# Nanobody variants against L-rhamnose mutarotase

Target, L-rhamnose mutarotase: MSRLALHSRLIAGTEQSYEREHARVWPELITVMRAAGIDDWSIWRSGRDLFHLVECDDYEAAVARLADDPVDQRWQQHMSRFVEGFAQNADGGRTLRHVWTMSEQLG

Starting nanobody, numbered sequentially: QLQLVESGGGLVQAGGSLRLSCTASGSANVLGWFRQGPGKEREFVASINVKDGTIYYVDSVKGRFTISRDNAKNTLYLQMNSLKSEDTAVYYCAAFIGKGILNEWHWGKGTRVTVSS

The predicted pose of the binder on its target:
């Protein structure tokens, strides 16, 4: 099971609204995300910063499947009022650099 | 290649009107307007979905501002009526671009609007 991390930022003043919108994410969005190959997705917030942990064996393939999905497109516009974007992480790369996983060391 | 070029800013008296324009070249999922007032963070003002035309406004401008788009000219507009001193800001044309869940806002250079009493 592959895991990856993302960092995004909120538009100032939208922190509470963002959390409210995630009290119950659209069930049809969850359906299309899982069909695309995303097994789980967790989000943490610190101030305007969002940190995502995504469980997905082939993230690039999953994103490619979602890019043209009408449900994801509607969700992205809905989120555009709150999310500024993916912050200063690597040129062209949106994932955080992985450093260490305890279980990978233990063998 | 995305390019966002704003125009139409200026000085206007409270209660007046002003129309901002933005030439938006390139592909985008959502087009919009942001603003940044003196000493404040940039805030969302309005957006329009390129495919289905769904529009959002921030509450403080609802009923006073109108976002619209001329598809033939690739031009985004913001009609601002009943202007108040708190509407004084640099206004940015913006595009929400990306692939799937990796969308982010890109902004133009901005156009200054000053509302005097």

All structures and binding changes described here are computational predictions, not experimental observations.

## Variant 1

Lys51 to Ser with Leu102 to Gln gives a binder predicted to be on par with the template (the best design so far, initially the starting nanobody). Position 51 loses a marginal contact with target Gln73. Gln102 keeps leucine's contact with target Phe86 and trades Arg94 for Tyr59. Neither mutation is kept.

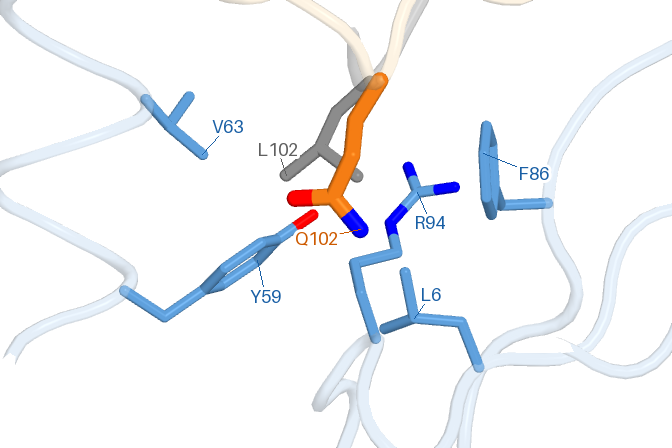
Leu102 to Gln, with the old side chain gray, the new one orange, and target residues, including Tyr59, Phe86 and Arg94, blue. In every panel, a dashed line is a polar contact in that particular model; the discussion ignores those that don't recur across predictions.

## Variant 2

Lys99 to Glu leaves predicted affinity about unchanged. Lysine and glutamate both only graze target Val63 and Ala67, which may be why reversing the charge matters little. The template stays.

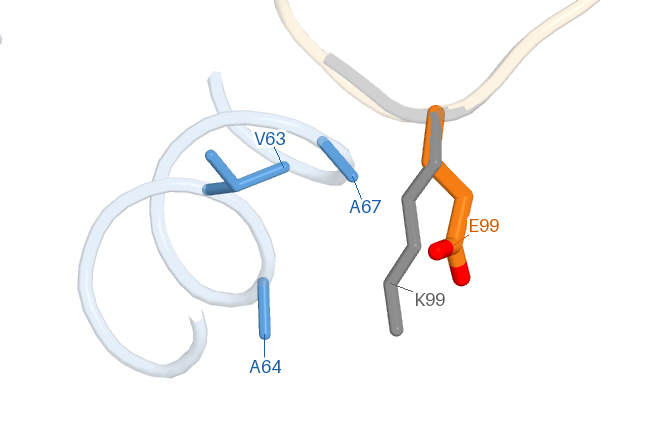
Lys99 to Glu beside target Val63, Ala64 and Ala67.

## Variant 3

With Ile101 to Trp and Asn103 to Ser, the modelled interaction is preserved. Ile101 lies against target Trp41, Tyr59 and Val63; the larger indole keeps Trp41, reaches Met33, Trp75 and Gln76, and hydrogen-bonds to Asp72. Position 103 remains peripheral. Binder Thr54 and Tyr56 lose target Gln77, possibly offsetting the gains. Neither mutation is carried forward.

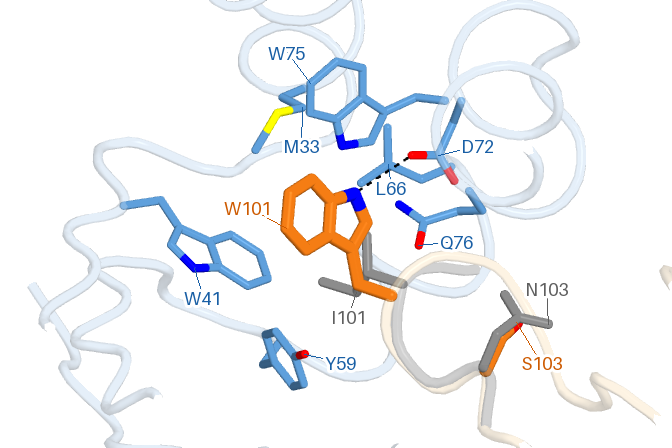
Ile101 to Trp and Asn103 to Ser, with target Met33, Trp41, Asp72 and Trp75.

## Variant 4

Following Trp105 to Arg, predicted affinity decreases relative to the template. Tryptophan rests against target Ser80 and Glu84, hydrogen-bonds to the Ser80 backbone and pairs main chains with Glu84. Arginine bonds to the target backbone at Ser80 and Val83, but the main-chain pairing goes and the binder shifts. A hydrogen-bond donor apparently cannot replace the flat, rigid indole, and Trp105 stays.

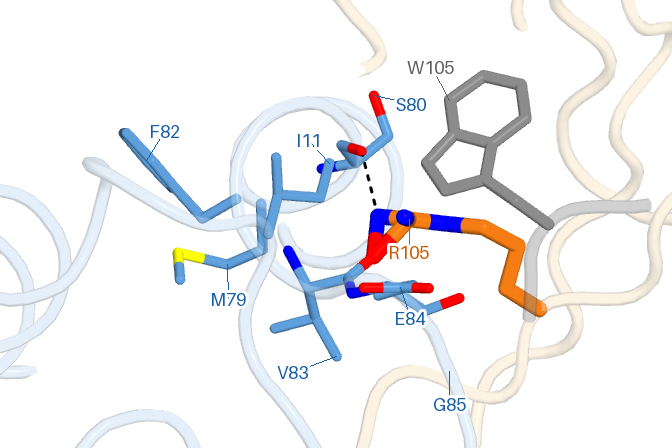
Trp105 to Arg near target Ser80, Val83 and Glu84.

## Variant 5

Tyr56 to Ser with Phe96 to Thr is predicted to destabilize the complex. Tyr56 covers target Gln77 and Arg81, and Phe96 covers target Gln76 and Ser80. The small replacements hardly reach the glutamines, and the binder repositions. Lost aromatic surface is a likely cause, though the two effects cannot be separated. Both mutations are dropped.

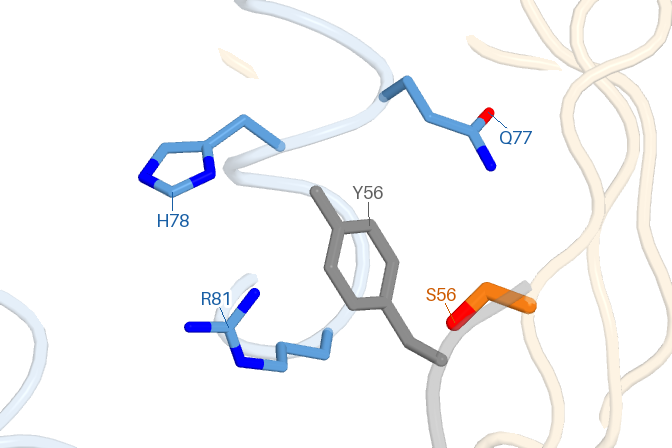
Tyr56 to Ser beside target Gln77, His78 and Arg81.

## Variant 6

Gly100 to Met yields a binder expected to match the template. Glycine skims target Ala67, Asp72 and Gln76, whereas methionine meets Phe86. Binder Ile101 and Leu102 add hydrophobic contacts, but Asn49 loses its hydrogen bond to target Gln77. The extra packing brings no evident benefit, and Gly100 stays.

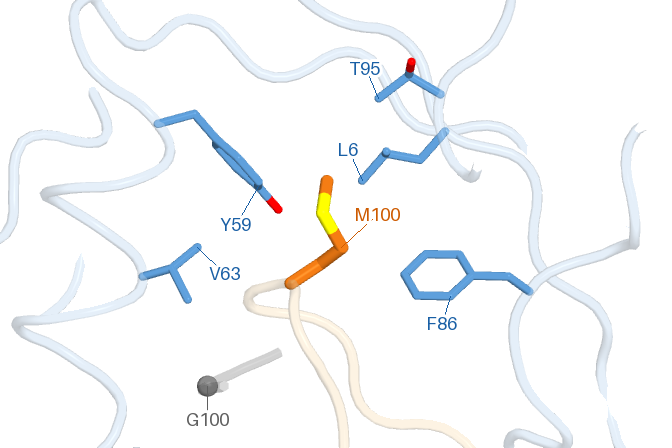
Gly100 to Met near target Phe86, with the old binder overlaid on the new pose.

## Variant 7

Lys99 to Leu with Asn103 to Asp lowers predicted affinity. Both positions go from glancing to closer contact, Leu99 with target Val63 and Asp103 with target Gln76. However, binder Ile101 leaves target Tyr59 and Val63. That loss, or the cost of bringing a carboxylate into the interface, may outweigh the gains. The template is unchanged.

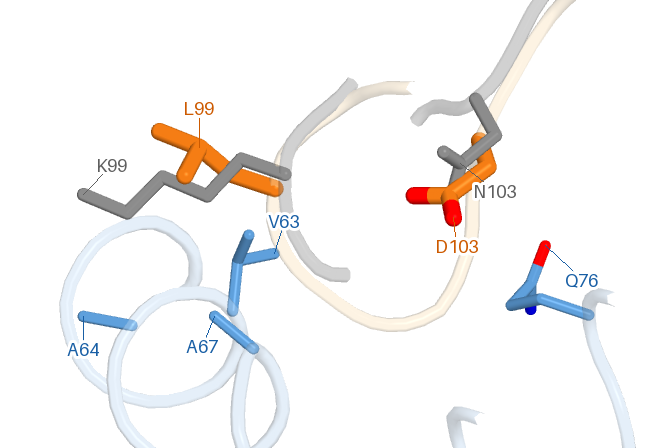
Lys99 to Leu and Asn103 to Asp, with target Val63, Ala67 and Gln76.

## Variant 8

In the variant with Asn103 to His and Trp105 to Met, the modelled interaction is weakened. His103 engages more than asparagine does, hydrogen-bonding to target Gln76 and touching Met79 and Val83. Met105 still meets target Glu84 but lacks tryptophan's hydrogen bonds, and the binder moves. Variant 4 suggests the missing indole is responsible, but neither mutation is isolated here. Neither is kept.

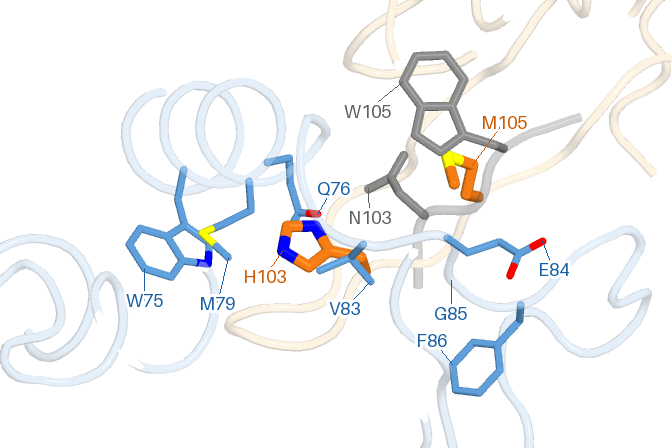
Asn103 to His and Trp105 to Met, with target Gln76, Met79, Val83 and Glu84.

## Variant 9

After Ile48 to His and Phe96 to Leu, predicted affinity falls far below the template's. In the template, Ile48 only brushes target Gln77, while Phe96 sits against target Gln76 and Ser80. The variant cannot be placed reliably on the target, so contacts cannot explain the drop. Both mutations are discarded.

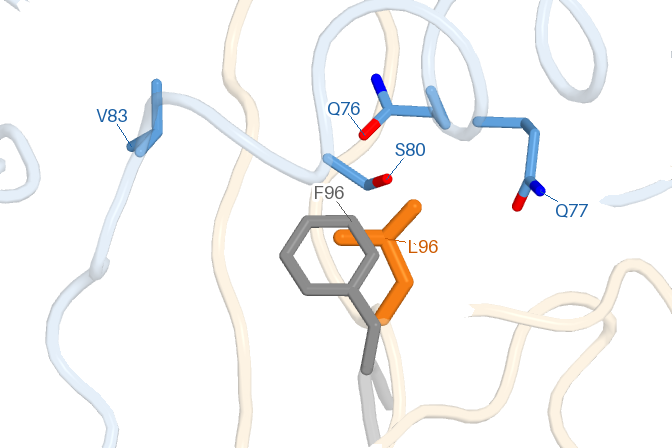
Phe96 to Leu, with target Gln76, Gln77, Ser80 and Val83.

## Variant 10

Leu102 to Gln with Trp105 to Leu destabilizes the computed complex. The binder settles differently, with Gln102 keeping target Phe86 and exchanging Arg94 for Trp41 and His52. Leu105 touches target Glu84 and Gly85 but makes no hydrogen bonds to them. Since Gln102 is tolerated in variant 1, losing tryptophan is the likelier cause. The template stays.

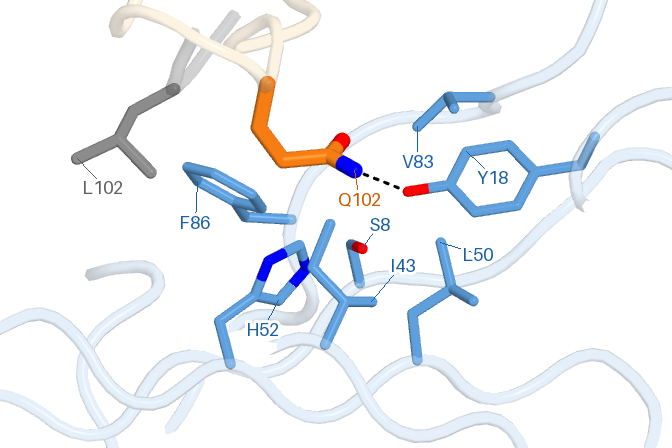
Leu102 to Gln near target His52 and Phe86, with the old binder overlaid on the new pose.

## Variant 11

Gly98 to Ile gives a binder predicted to be better than the template. Glycine makes no lasting contact, whereas isoleucine leans on Gln76 in a target helix. The binder's Gly100 backbone also gains a hydrogen bond to that glutamine, while Phe96 reaches target Val83 and Leu102 reaches target Leu6. The branched side chain probably fills vacant space and may steady the loop. This variant becomes the template.

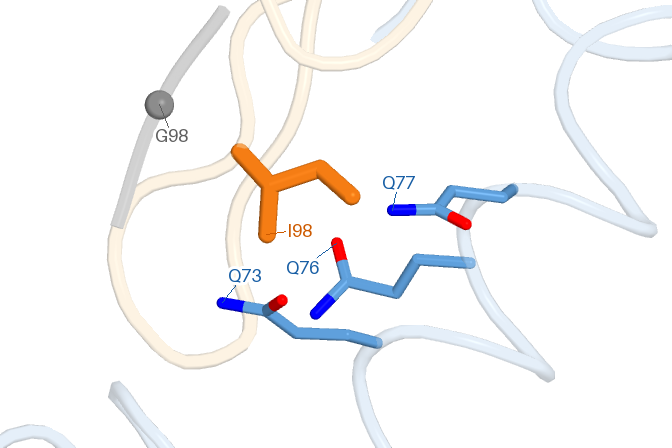
Gly98 to Ile beside target Gln73, Gln76 and Gln77.

## Variant 12

Asn103 to Arg with Glu104 to Tyr sharply lowers predicted affinity. In the new template, Asn103 hydrogen-bonds to target Gln76 and pairs backbones with Phe86. Arginine keeps these bonds and adds a salt bridge to target Asp72. Tyr104 contacts target Gly85 and Arg94 but forfeits glutamate's salt bridge to the latter, and binder Gly100 loses its bond to target Gln76. These losses may contribute, though neither mutation is tested alone. Both are dropped.

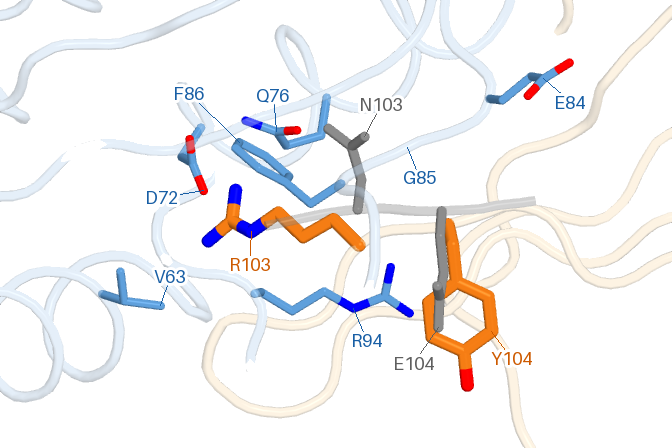
Asn103 to Arg and Glu104 to Tyr, with target Asp72, Gln76, Phe86 and Arg94.

## Variant 13

With Ile101 to Pro and Asn103 to Val, the predicted interaction is maintained. Proline occupies isoleucine's hydrophobic patch on the target, retaining Trp41, Val63 and Leu66 but not Tyr59. Val103 swaps the hydrogen bond to target Gln76 for packing and keeps the backbone pairing with Phe86, which needs no polar side chain. The template does not change.

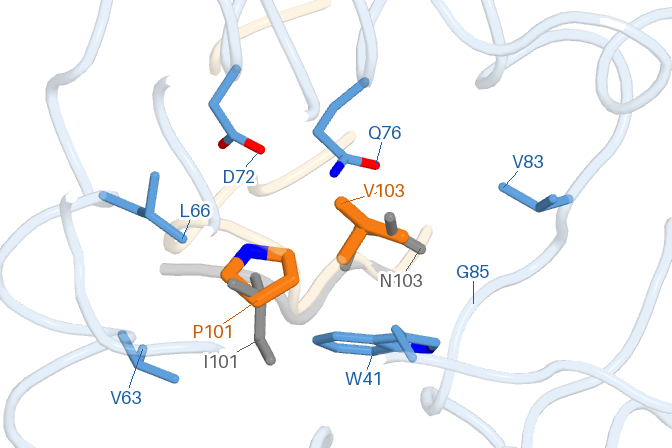
Ile101 to Pro and Asn103 to Val, with target Trp41, Val63, Leu66 and Gln76.

## Variant 14

Following Asn49 to Ser, predicted affinity increases over the template. Asparagine hydrogen-bonds to target Gln77, which the shorter serine scarcely reaches, so local contacts do not explain the gain. Binder Tyr56 acquires a hydrogen bond to target Arg81, perhaps because the smaller residue lets its surroundings adjust. Ser49 joins Ile98 in the template.

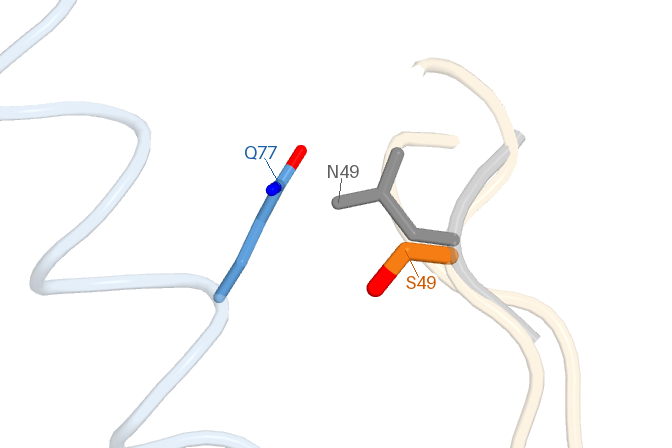
Asn49 to Ser beside target Gln77.

## Variant 15

Phe96 to Trp with Ile101 to Pro is predicted to stabilize the complex. Trp96 keeps phenylalanine's contacts with target Ser80 and Val83, extends to Gln76 and Met79, and hydrogen-bonds to the Gln76 backbone, which a phenyl ring cannot do. Pro101 retains target Trp41, trades Tyr59 for Val63 and Leu66, and bonds to Gln76 through its own backbone. Binder Ser49 and Asp52 gain hydrogen bonds to target Gln77, although Tyr56 loses its bond to target Arg81.

Variant 13, which carries proline without benefit, hints that Trp96 matters more, but the backgrounds differ and the credit belongs to the pair. Both enter the template.

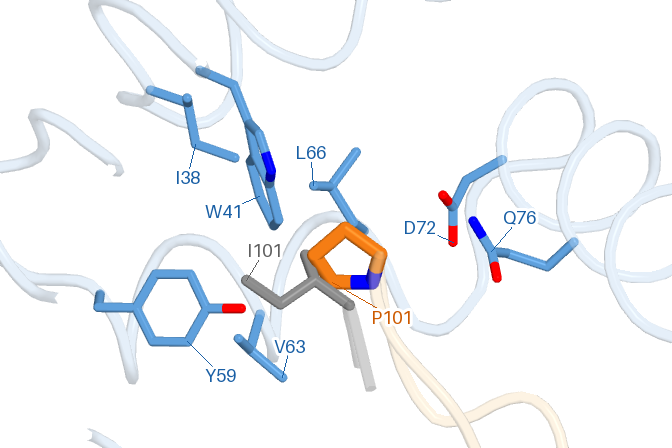
Ile101 to Pro among target Trp41, Val63, Leu66 and Gln76.

## Variant 16

Trp105 to His gives a binder predicted to be far poorer than the template. Histidine touches target Glu84 and Gly85 and bonds to the Glu84 backbone, but loses tryptophan's bonds to Ser80 and Val83 and the main-chain pairing. Binder Trp96 also disengages from target Gln76. The smaller ring seems unable to span this site, and Trp105 stays.

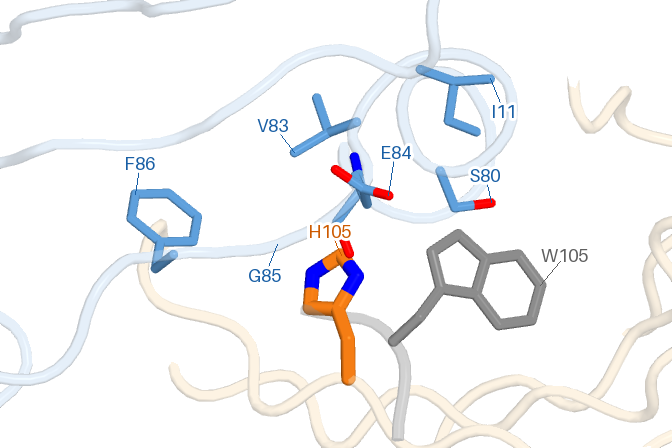
Trp105 to His near target Ser80, Val83, Glu84 and Gly85.

## The final design and what the target favors

Variant 15 is the best design overall. It carries Asn49 to Ser, Phe96 to Trp, Gly98 to Ile and Ile101 to Pro, and is predicted to bind far better than the start, with a confidently modelled interface.

Final sequence: QLQLVESGGGLVQAGGSLRLSCTASGSANVLGWFRQGPGKEREFVASISVKDGTIYYVDSVKGRFTISRDNAKNTLYLQMNSLKSEDTAVYYCAAWIIKGPLNEWHWGKGTRVTVSS

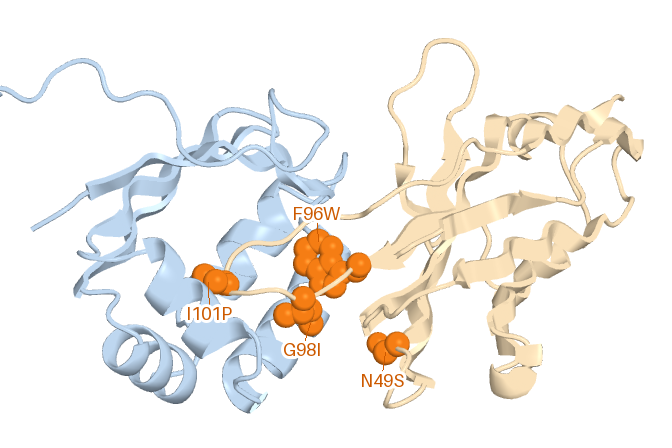
The final complex, with the target pale blue, the binder pale orange and side chains that differ from the start as orange spheres.

The predictions favor a binder whose residues 96 to 105 cover the target from Gln73 to Phe86, combining nonpolar bulk with hydrogen bonds to the target backbone. That means tryptophan at 105, a large aromatic at 96 (best as tryptophan together with Pro101), and isoleucine rather than glycine at 98. Binder position 101 accepts nonpolar side chains of varied size against target Trp41, while 99, 100 and 102 tolerate some change.

Outside this loop, serine is preferred to asparagine at binder position 49, near target Gln77. Binder Tyr56 lies against target Arg81, and the untested Phe34, Glu41 and Trp107 meet target Ile11, Arg48 and Glu84, respectively.

The predictions disfavor every variant that replaces Trp105, both pairs that remove the aromatic ring at 96, and both pairs that put a charge at 103, especially the one that also removes Glu104. Added contacts alone are a poor guide, since several variants gain them with no rise in predicted affinity.